The starting design was an antibody Fv, a pair of heavy and light variable domains, set against two helical stretches and the adjoining loops of a helix-turn-helix domain-containing protein from Pseudomonadota. Every structure and every effect on binding described here was a computer prediction, with nothing measured.

Target sequence: MQSQLLSPKQLADRSGWPVARIRNLIAKQEIRHVRIGGSLFLPENAVDEYLAANMVEPKQKALVLVDSASRV

Starting design: VH: EVQLVESGGGLVQPGGSLRLSCAASGFIFSYYPMNWVRQAPGKGLEWVGQIENKASGYTTHYAESVKGRFTISRDDSKNSLYLQMNSLKTEDTAVYYCARGLLFRPYGFHYWGQGTTVTVSS VL: DIVMTQTPLSLSVTPGQPASISCKSSQSLLDSDGNTGLNWVLQKPGQSPQRLIYEVSTRISGVPDRFSGSGSGTDFTLKISRVEAEDVGVYYCMQTLKLYTFGQGTKLEIK

Folding the sequences together gives this model.
């Protein structure tokens, strides 16, 4: 399924990610993107895709209270 | 394409109840906090409440004007956000929007639904 | 609760002339990371609201550079250097430091 292609700035606006992070991930080839001429584009879902592929689940603690009050 | 579609609005008497739904598509719904915002006829925007994402434990927050009467919930398996409205008052008459929060920074809402209308009158 | 106060509540502007909207918060919108949780939102007639500017002065892609945001702490301004007919609508400031609060809105009309 093809997503709308966004510039790094457009994706930053919509995701809340700093544009520098998006450009860094492009440079590392760690996020799905395409280069058309001198311009970089990413699918609208690129951040979700990156998160899904890189999510680390917390370790399970044996019957110990877990405080998860931190907010994203 | 990210889409948010509200439904469930209608006419209800004061003291009644109504449940609104928001169907989401085009993103991983469980990653995002979700919000309700309303707009009374001829009036400005008013934030109603938020439900946080799965990673944050689905914690809910409400404006004082609705606290105790409205309940926000979500079903991530159905990509759906809900607003249960009880003890409705005439001042709850508004267009109700769902809006997607941002994952890492609270920079407001880029994606909004088109709204569903709730009318509370005798 | 953070109260957001906009002035004026209504503007009638000749096309090509500047417009300025003030927004004041009841407390500083500066967070512990040095970010300022102040957005500008536009609702065009018959449409859902849309973000215009976030973080005081950062324009959303596609927003013309005739729109500019400025301010700090508790005092913020949205300026339109040359108003065009497509700019009509209601402009809201919105704080995002502690949950969300909108200002009352400023209706921009063309005269």
């Amino acid at each position: 399924m093809q997503s709308q292609l966004l510039s790094p700035k457009q994706l930053a606006d919509r995701s809340g990610w700093p544009v520098a992070r998006i450009r860094n991930l492009i440079a590392k080839q760690e996020i799905r993107h395409v280069r058309i001429g001198g311009s970089l584009f990413l699918p609208e879902n690129a951040v979700d895709e990156y998160l899904a592929a890189n999510m680390v689940e917390p370790k399970q603690k044996a019957l110990v209270l877990v405080d998860s009050a931190s907010r994203v | 394409e990210v889409q948010l579609v509200e439904s469930g609005g209608g006419l209800v008497q004061p003291g009644g109840s109504l449940r609104l739904s928001c169907a989401a598509s085009g993103f991983i719904f469980s990653y995002y906090p979700m919000n309700w915002v309303r707009q009374a006829p001829g009036k400005g925007l008013e934030w109603v409440g938020q439900i946080e994402n799965k990673a944050s434990g689905y914690t809910t927050h409400y404006a004082e004007s609705v606290k105790g009467r409205f309940t926000i919930s979500r079903d991530d398996s159905k990509n759906s956000l809900y607003l249960q409205m009880n003890s409705l008052k005439t001042e709850d008459t508004a267009v109700y929007y769902c809006a997607r929060g941002l994952l890492f920074r609270p920079y407001g809402f880029h994606y909004w639904g088109q709204g569903t209308t709730v009318t509370v009158s005798s | 609760d953070i109260v957001m106060t906009q002035t004026p509540l209504s503007l009638s502007v000749t096309p090509g002339q500047p417009a300025s909207i003030s927004c004041k918060s009841s407390q500083s919108l500066l967070d512990s990371d040095g970010n300022t949780g102040l957005n500008w939102v536009l609702q065009k007639p018959g449409q859902s609201p849309q973000r215009l500017i976030y973080e005081v002065s950062t324009r959303i892609s596609g927003v013309p550079d005739r729109f500019s945001g400025s301010g700090s702490g508790t005092d913020f301004t949205l300026k339109i250097s040359r108003v065009e007919a497509e700019d009509v609508g209601v402009y809201y400031c919105m704080q995002t430091l502690k949950l969300y609060t909108f200002g009352q809105g400023t209706k921009l009309e063309i005269k």

Residues are numbered sequentially along each chain, without a standard antibody scheme. In the first heavy-chain binding loop, CDR-H1, Ile28, Tyr31 and Tyr32 gathered around target Asp48. Heavy CDR-H3 lay across target Arg14, Ser15, Trp17 and Leu51 and also reached target Glu44. The light chain used CDR-L2 and nearby framework residues to surround target Asp13, with further contacts to target Lys9 and Gln10. Each mutant was made from, and compared with, the best design so far, called the parent sequence.

Changing light serine 61 to asparagine sent computed binding sharply down. This CDR-L2 serine had rested against target Gln10 and hydrogen-bonded to target Asp13 through both backbone and side chain. The mutant could not be placed reliably on the target, but the larger amide may have fitted poorly where a small hydroxyl had served.

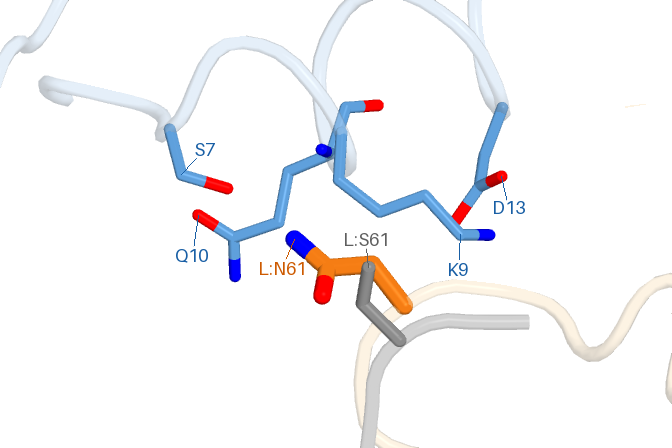
Light serine 61 (gray) to asparagine (orange), overlaid on the parent pose, with target Ser7, Lys9, Gln10 and Asp13 in blue. Only one of the repeated predictions is pictured each time, with dashes for its possible hydrogen bonds; some don't hold up in repeat predictions, and the text doesn't count them.

With light tyrosine 54 changed to aspartate, the modelled interface deteriorated severely. The framework tyrosine had lain against target Asp13 and hydrogen-bonded to it. No dependable pose emerged for the mutant. A plausible reading is that aspartate removed both the ring and the hydrogen-bond donor while bringing two negative charges together.

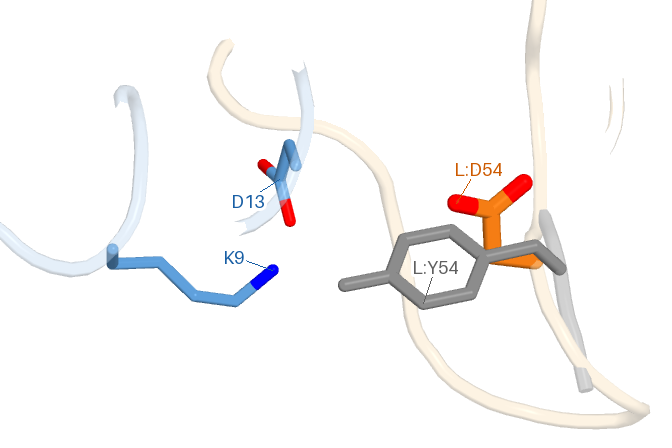
Light tyrosine 54 to aspartate, overlaid on the parent pose beside target Lys9 and Asp13.

Heavy phenylalanine 104 to isoleucine was predicted to diminish binding. From CDR-H3, the aromatic ring had touched target Trp17 and Leu51. The mutant's placement was uncertain, so its contacts could not be read, but simply keeping this position hydrophobic was evidently insufficient.

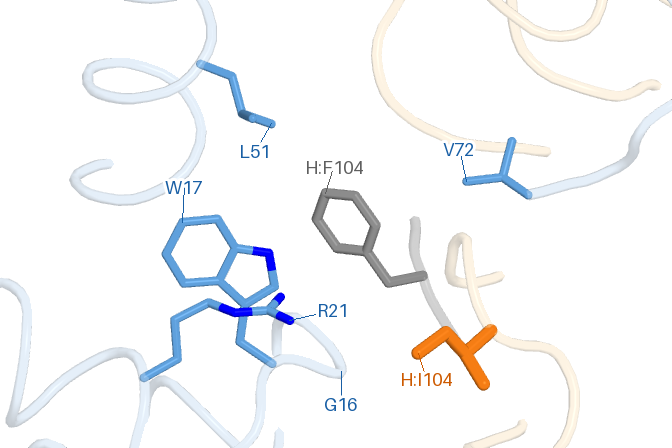
Heavy phenylalanine 104 to isoleucine, overlaid on the parent pose near target Trp17, Arg21 and Leu51.

The mutant carrying heavy histidine 110 to aspartate was far inferior by the score. This CDR-H3 histidine had leaned on target Arg14. An acid beside an arginine might seem attractive, yet the prediction settled on no trustworthy arrangement. Aspartate may have been too short to replace the ring's packing.

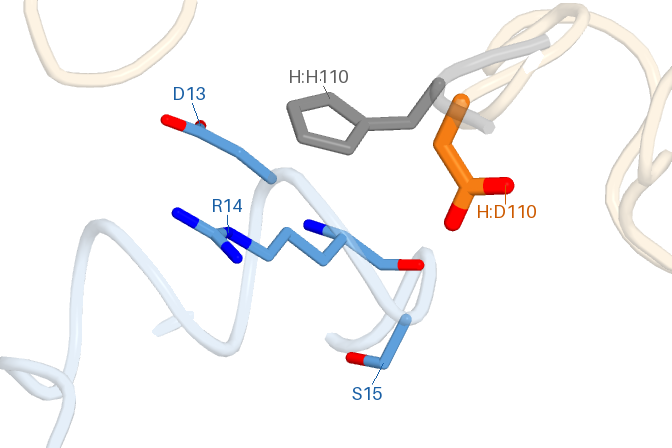
Heavy histidine 110 to aspartate, overlaid on the parent pose with target Asp13, Arg14 and Ser15.

Heavy tyrosine 107 to isoleucine improved the modelled interface and entered the parent sequence. The tyrosine had made no consistent target contact, whereas isoleucine settled against target Gly16. Nearby in CDR-H3, heavy Arg105 gained a hydrogen bond to that glycine's backbone. Glycine leaves its main chain accessible, and the more compact isoleucine probably let the loop approach it.

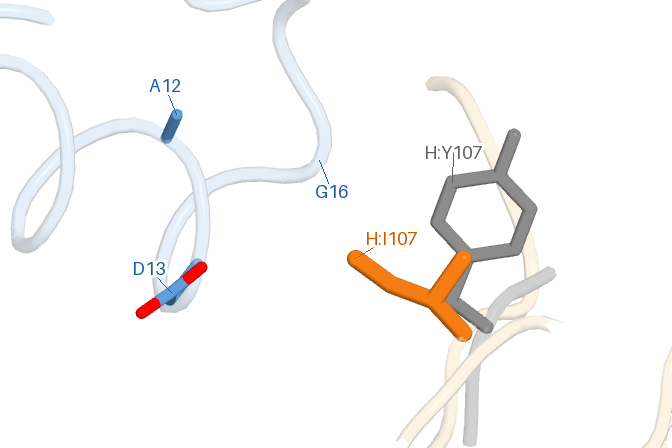
Heavy tyrosine 107 to isoleucine, with target Ala12, Asp13 and Gly16.

Changing heavy tyrosine 111 to glycine made computed binding go up, and this edit was also kept. At the end of CDR-H3, the tyrosine had packed against target Arg14 and hydrogen-bonded to it and to target Glu44. Glycine made no lasting contact. The backbone hydrogen bond to target Glu44 passed from heavy Val2, which also lost its packing there, to heavy Glu1. Heavy Tyr31 regained a hydrogen bond to the backbone of target Ala52, and heavy Leu102 reached target Gly16, while heavy Phe104 left target Trp17. Removing the ring may have allowed the surrounding residues to seat better.

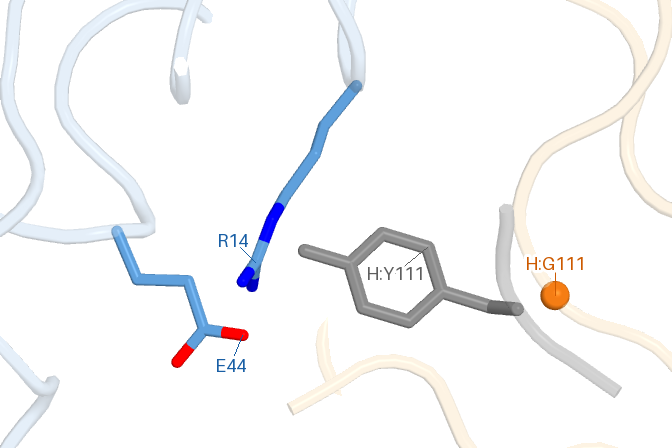
Heavy tyrosine 111 to glycine, with target Arg14 and Glu44.

Heavy leucine 103 to methionine was expected to hurt binding. Both residues made a main-chain hydrogen bond from CDR-H3 to the backbone of target Ser15 and touched target Trp17, and methionine also reached target Leu51. However, the pose shifted, and heavy Phe104 traded target Pro18 and Arg21 for Trp17. The longer side chain seemingly gained its contact at its neighbour's expense.

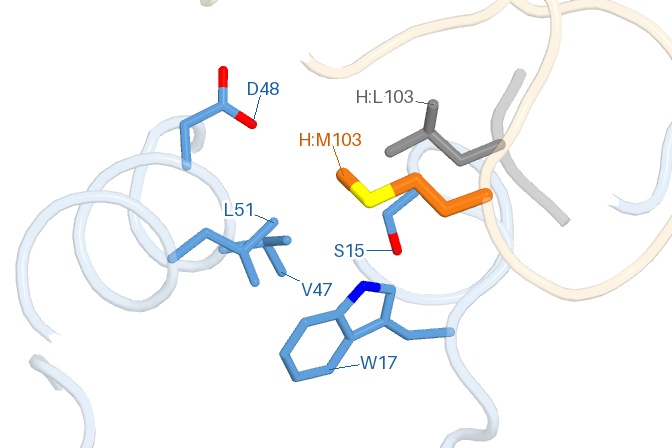
Heavy leucine 103 to methionine, with target Ser15, Trp17 and Leu51.

Light tyrosine 54 to aspartate, tried on the updated parent sequence, drove computed binding steeply down. The tyrosine had still supplied packing and a hydrogen bond to target Asp13, and again the mutant had no reliable pose. The heavy-chain edits had apparently done nothing to relieve this requirement.

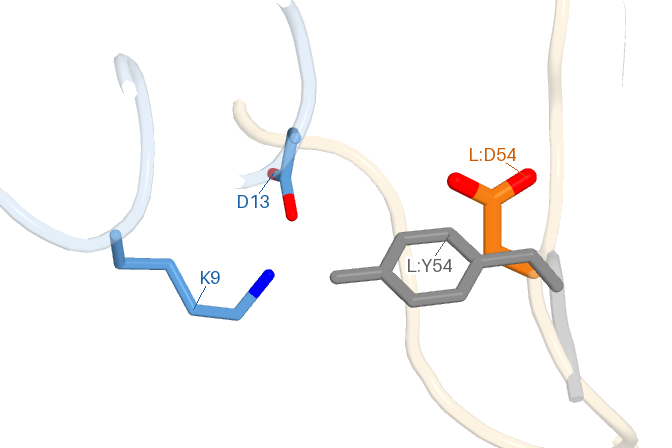
Light tyrosine 54 to aspartate, overlaid on the updated parent pose beside target Lys9 and Asp13.

Heavy isoleucine 107 to leucine gave an inferior mutant by the score. In this parent, isoleucine only grazed target Ala12, Asp13 and Gly16, and leucine brushed Gly16 alone. Contact with target Trp17 passed from heavy Leu103 to heavy Phe104. Such faint contacts explain little, although side-chain branching may have influenced the loop's shape.

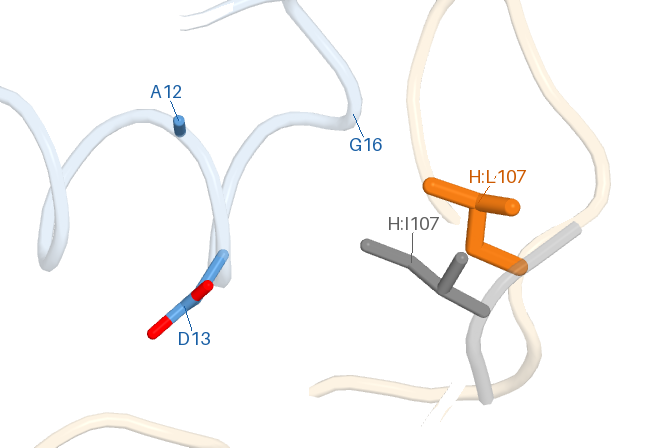
Heavy isoleucine 107 to leucine, with target Ala12, Asp13 and Gly16.

Heavy phenylalanine 104 to glutamate was predicted to boost binding and was carried forward. By now the ring lay against target Pro18 and Arg21. Glutamate preserved the proline contact and formed a salt bridge with the arginine. Heavy Arg105 meanwhile exchanged its side-chain hydrogen bonds to the backbone of target Gly16 and Trp17 for a main-chain bond to Gly16. Charge pairing probably supplied something that neither phenylalanine nor the earlier isoleucine could offer.

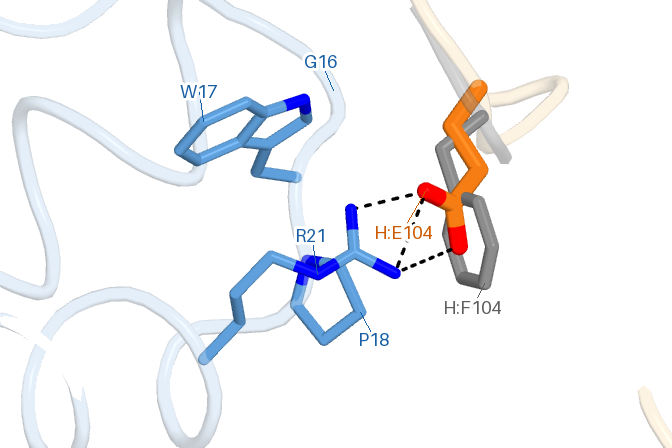
Heavy phenylalanine 104 to glutamate, with target Gly16, Trp17, Pro18 and Arg21.

When heavy arginine 100 was changed to serine, the modelled interface deteriorated greatly. Arginine had reached from the base of CDR-H3 to hydrogen-bond with the backbone of target Arg14, a distance presumably too great for serine, which made no stable contact. Light Tyr54 and Ser61 also lost their packing against target Asp13 and Gln10, respectively. Renewed hydrogen bonds from heavy Arg105 to the target backbone did not compensate.

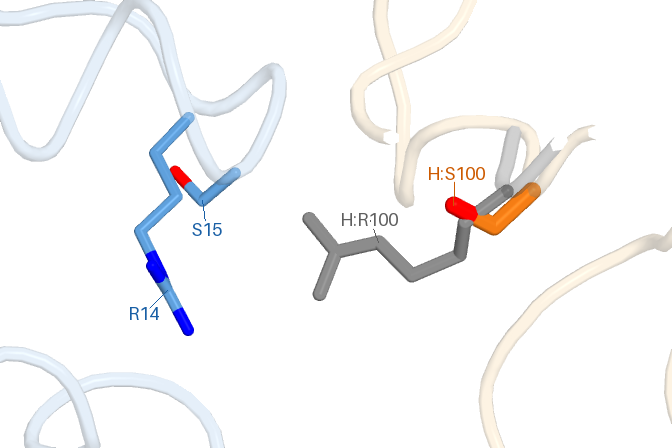
Heavy arginine 100 to serine, with target Arg14 and Ser15.

Heavy tyrosine 32 to lysine was expected to hurt binding badly. The CDR-H1 tyrosine had both pressed against target Asp48 and hydrogen-bonded to it. Lysine could in principle pair with that acid, but no convincing complex was predicted. This suggested that the ring's shape and well-placed hydroxyl mattered more than an opposite charge.

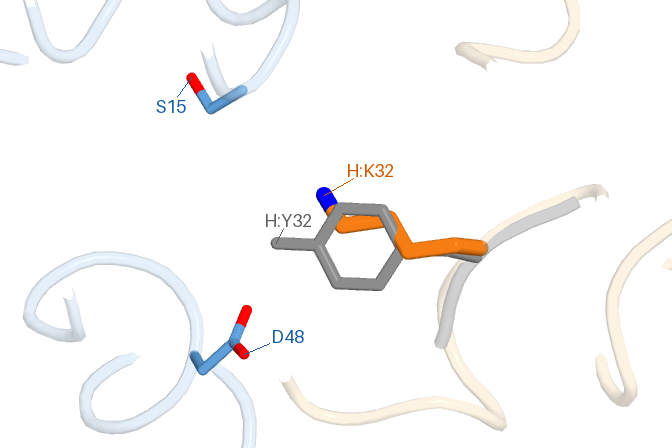
Heavy tyrosine 32 to lysine, overlaid on the parent pose with target Ser15 and Asp48.

Heavy histidine 110 to glutamate left computed binding essentially unchanged, and the parent sequence kept histidine. Glutamate lay against target Arg14 as histidine had. Negative charge alone was therefore unlikely to explain the earlier aspartate result. Glutamate's extra methylene may have preserved the packing, though the two acids were tried in different parents.

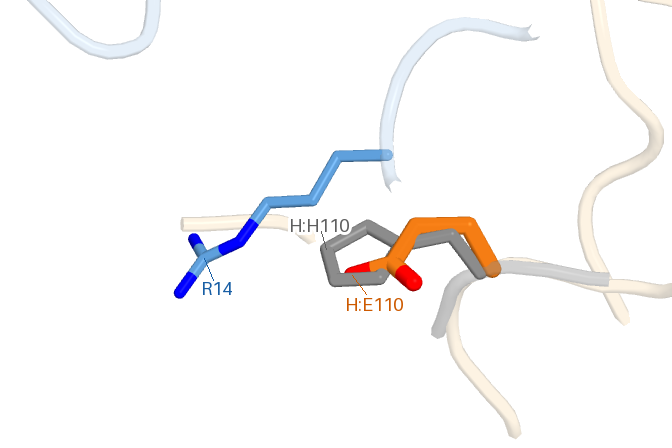
Heavy histidine 110 to glutamate, beside target Arg14.

Changing heavy leucine 102 to phenylalanine produced a far inferior mutant by the score. The ring kept this CDR-H3 position's contacts with target Ser15 and Gly16 and added target Arg14. However, heavy Leu103 lost its backbone bond to target Ser15 and its contact with target Trp17, and heavy Glu104 came away from target Pro18. The extra bulk probably pushed the adjoining residues out of place.

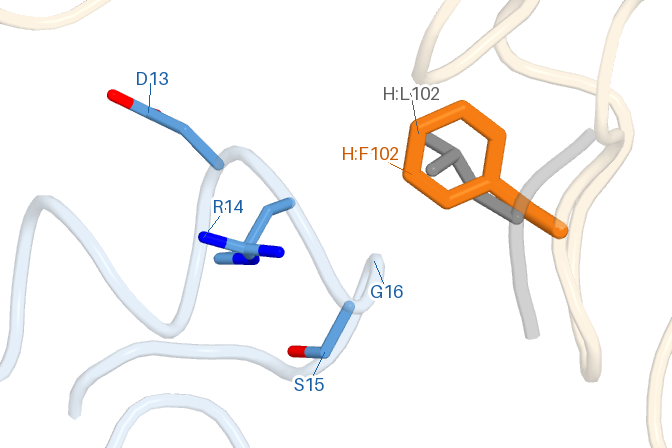
Heavy leucine 102 to phenylalanine, with target Asp13, Arg14, Ser15 and Gly16.

After heavy arginine 105 was changed to glutamine, computed binding fell a long way. Arginine had stretched over target Gly16 and Pro18, with a hydrogen bond between its backbone and that of Gly16. Glutamine held no steady contact. Heavy Glu104 slid from target Pro18 to Trp17, and heavy Leu103 added packing against target Ser15, suggesting that arginine had helped position this part of CDR-H3.

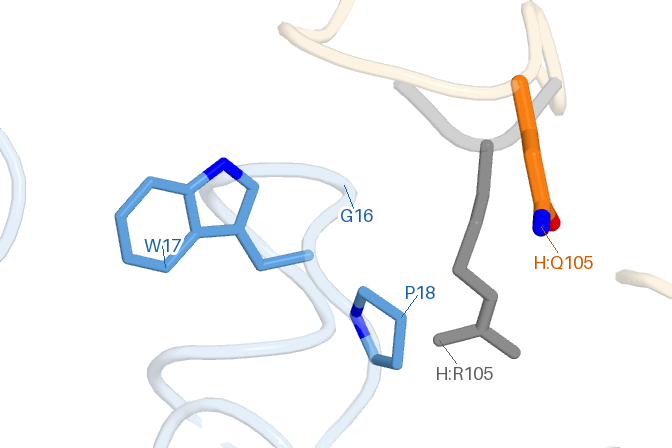
Heavy arginine 105 to glutamine, with target Gly16, Trp17 and Pro18.

Heavy arginine 105 to asparagine was likewise predicted to diminish binding greatly. Asparagine merely skimmed target Gly16, heavy Glu104 again moved from target Pro18 to Trp17, and light Tyr54 lost its packing against target Asp13. Both amides are shorter than arginine and neutral, so these mutants could not separate reach from charge.

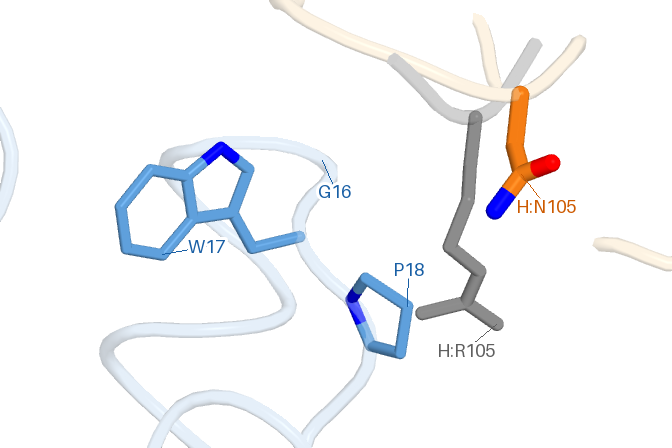
Heavy arginine 105 to asparagine, with target Gly16, Trp17 and Pro18.

Heavy leucine 103 to serine made the modelled interface deteriorate sharply. In this parent, leucine covered target Trp17 and Leu51. Serine kept the backbone bond to target Ser15, packed against that residue and hydrogen-bonded to target Trp17, but gave up the hydrophobic contacts. Heavy Glu104 gained a backbone bond to target Ser15 while leaving Pro18, and heavy Arg105 lost its hold on target Gly16. Together with the methionine result, this pointed to a need for a nonpolar side chain of leucine's shape.

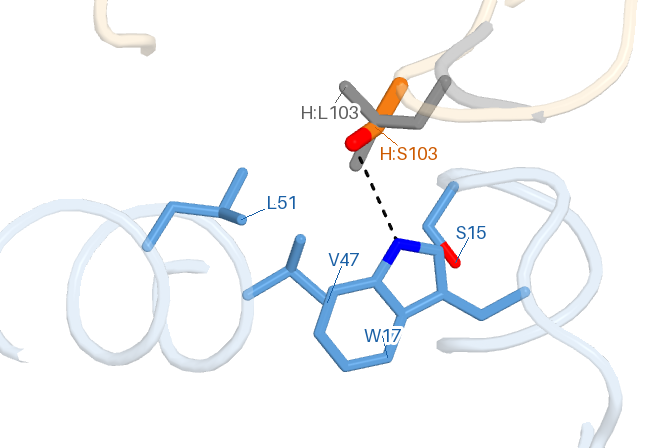
Heavy leucine 103 to serine, with target Ser15, Trp17, Val47 and Leu51.

With heavy tyrosine 31 changed to arginine, computed binding went far down. The CDR-H1 tyrosine had spread across target Asp48, Leu51, Ala52 and Met55 and hydrogen-bonded to the Ala52 backbone. Arginine retained only the Leu51 contact. A flexible, charged side chain was probably a poor substitute for a ring on this largely nonpolar patch, and contacts gained by heavy Leu103 and Arg105 did not offset the loss.

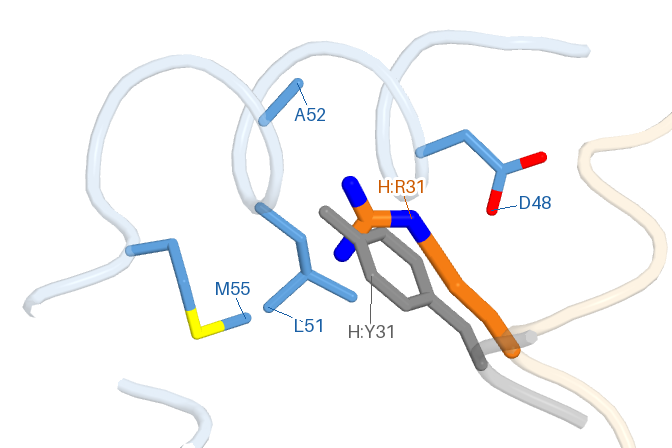
Heavy tyrosine 31 to arginine, with target Asp48, Leu51, Ala52 and Met55.

The best design of the series carried three edits in heavy CDR-H3: phenylalanine 104 to glutamate, tyrosine 107 to isoleucine and tyrosine 111 to glycine. It was far superior to the starting design by the score, and its interface was predicted with confidence.

Final design: VH: EVQLVESGGGLVQPGGSLRLSCAASGFIFSYYPMNWVRQAPGKGLEWVGQIENKASGYTTHYAESVKGRFTISRDDSKNSLYLQMNSLKTEDTAVYYCARGLLERPIGFHGWGQGTTVTVSS VL: DIVMTQTPLSLSVTPGQPASISCKSSQSLLDSDGNTGLNWVLQKPGQSPQRLIYEVSTRISGVPDRFSGSGSGTDFTLKISRVEAEDVGVYYCMQTLKLYTFGQGTKLEIK

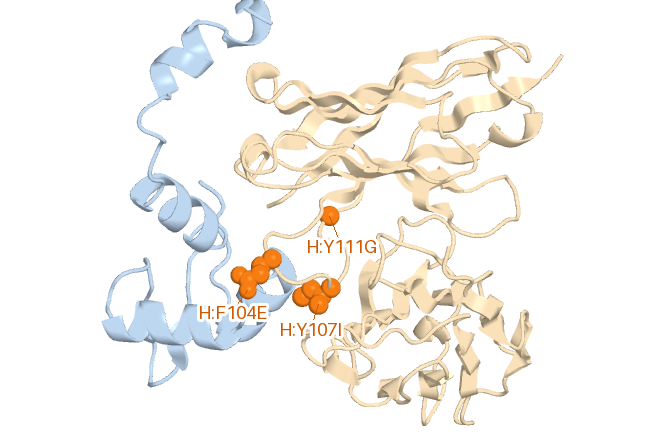
The whole final complex, with the target in pale blue, the binder in pale orange and the side chains that differ from the start as orange spheres.

Against this target, the predictions favored a binder that held three patches together. On the helix around target Asp48, they favored tyrosines at heavy 31 and 32, each combining ring packing with a hydrogen bond, over the basic residues tried there. Around target Asp13, they favored hydroxyl donors, a tyrosine at light 54 and a small serine at light 61. Along target Arg14 to Arg21, they favored arginines at heavy 100 and 105 to engage the backbone, leucines at heavy 102 and 103 for closely fitted packing, and glutamate at heavy 104 to pair with target Arg21. In support, isoleucine was preferred at heavy 107, glycine over tyrosine at heavy 111, and either histidine or glutamate served at heavy 110.

The predictions argued against an acid facing target Asp13, against shortening heavy 100, 105 or 110, and against adding bulk at heavy 102 or length or polarity at heavy 103. An extra contact at one position was a poor trade when it displaced the neighbouring residues of CDR-H3 from the target's Ser15 to Pro18 stretch.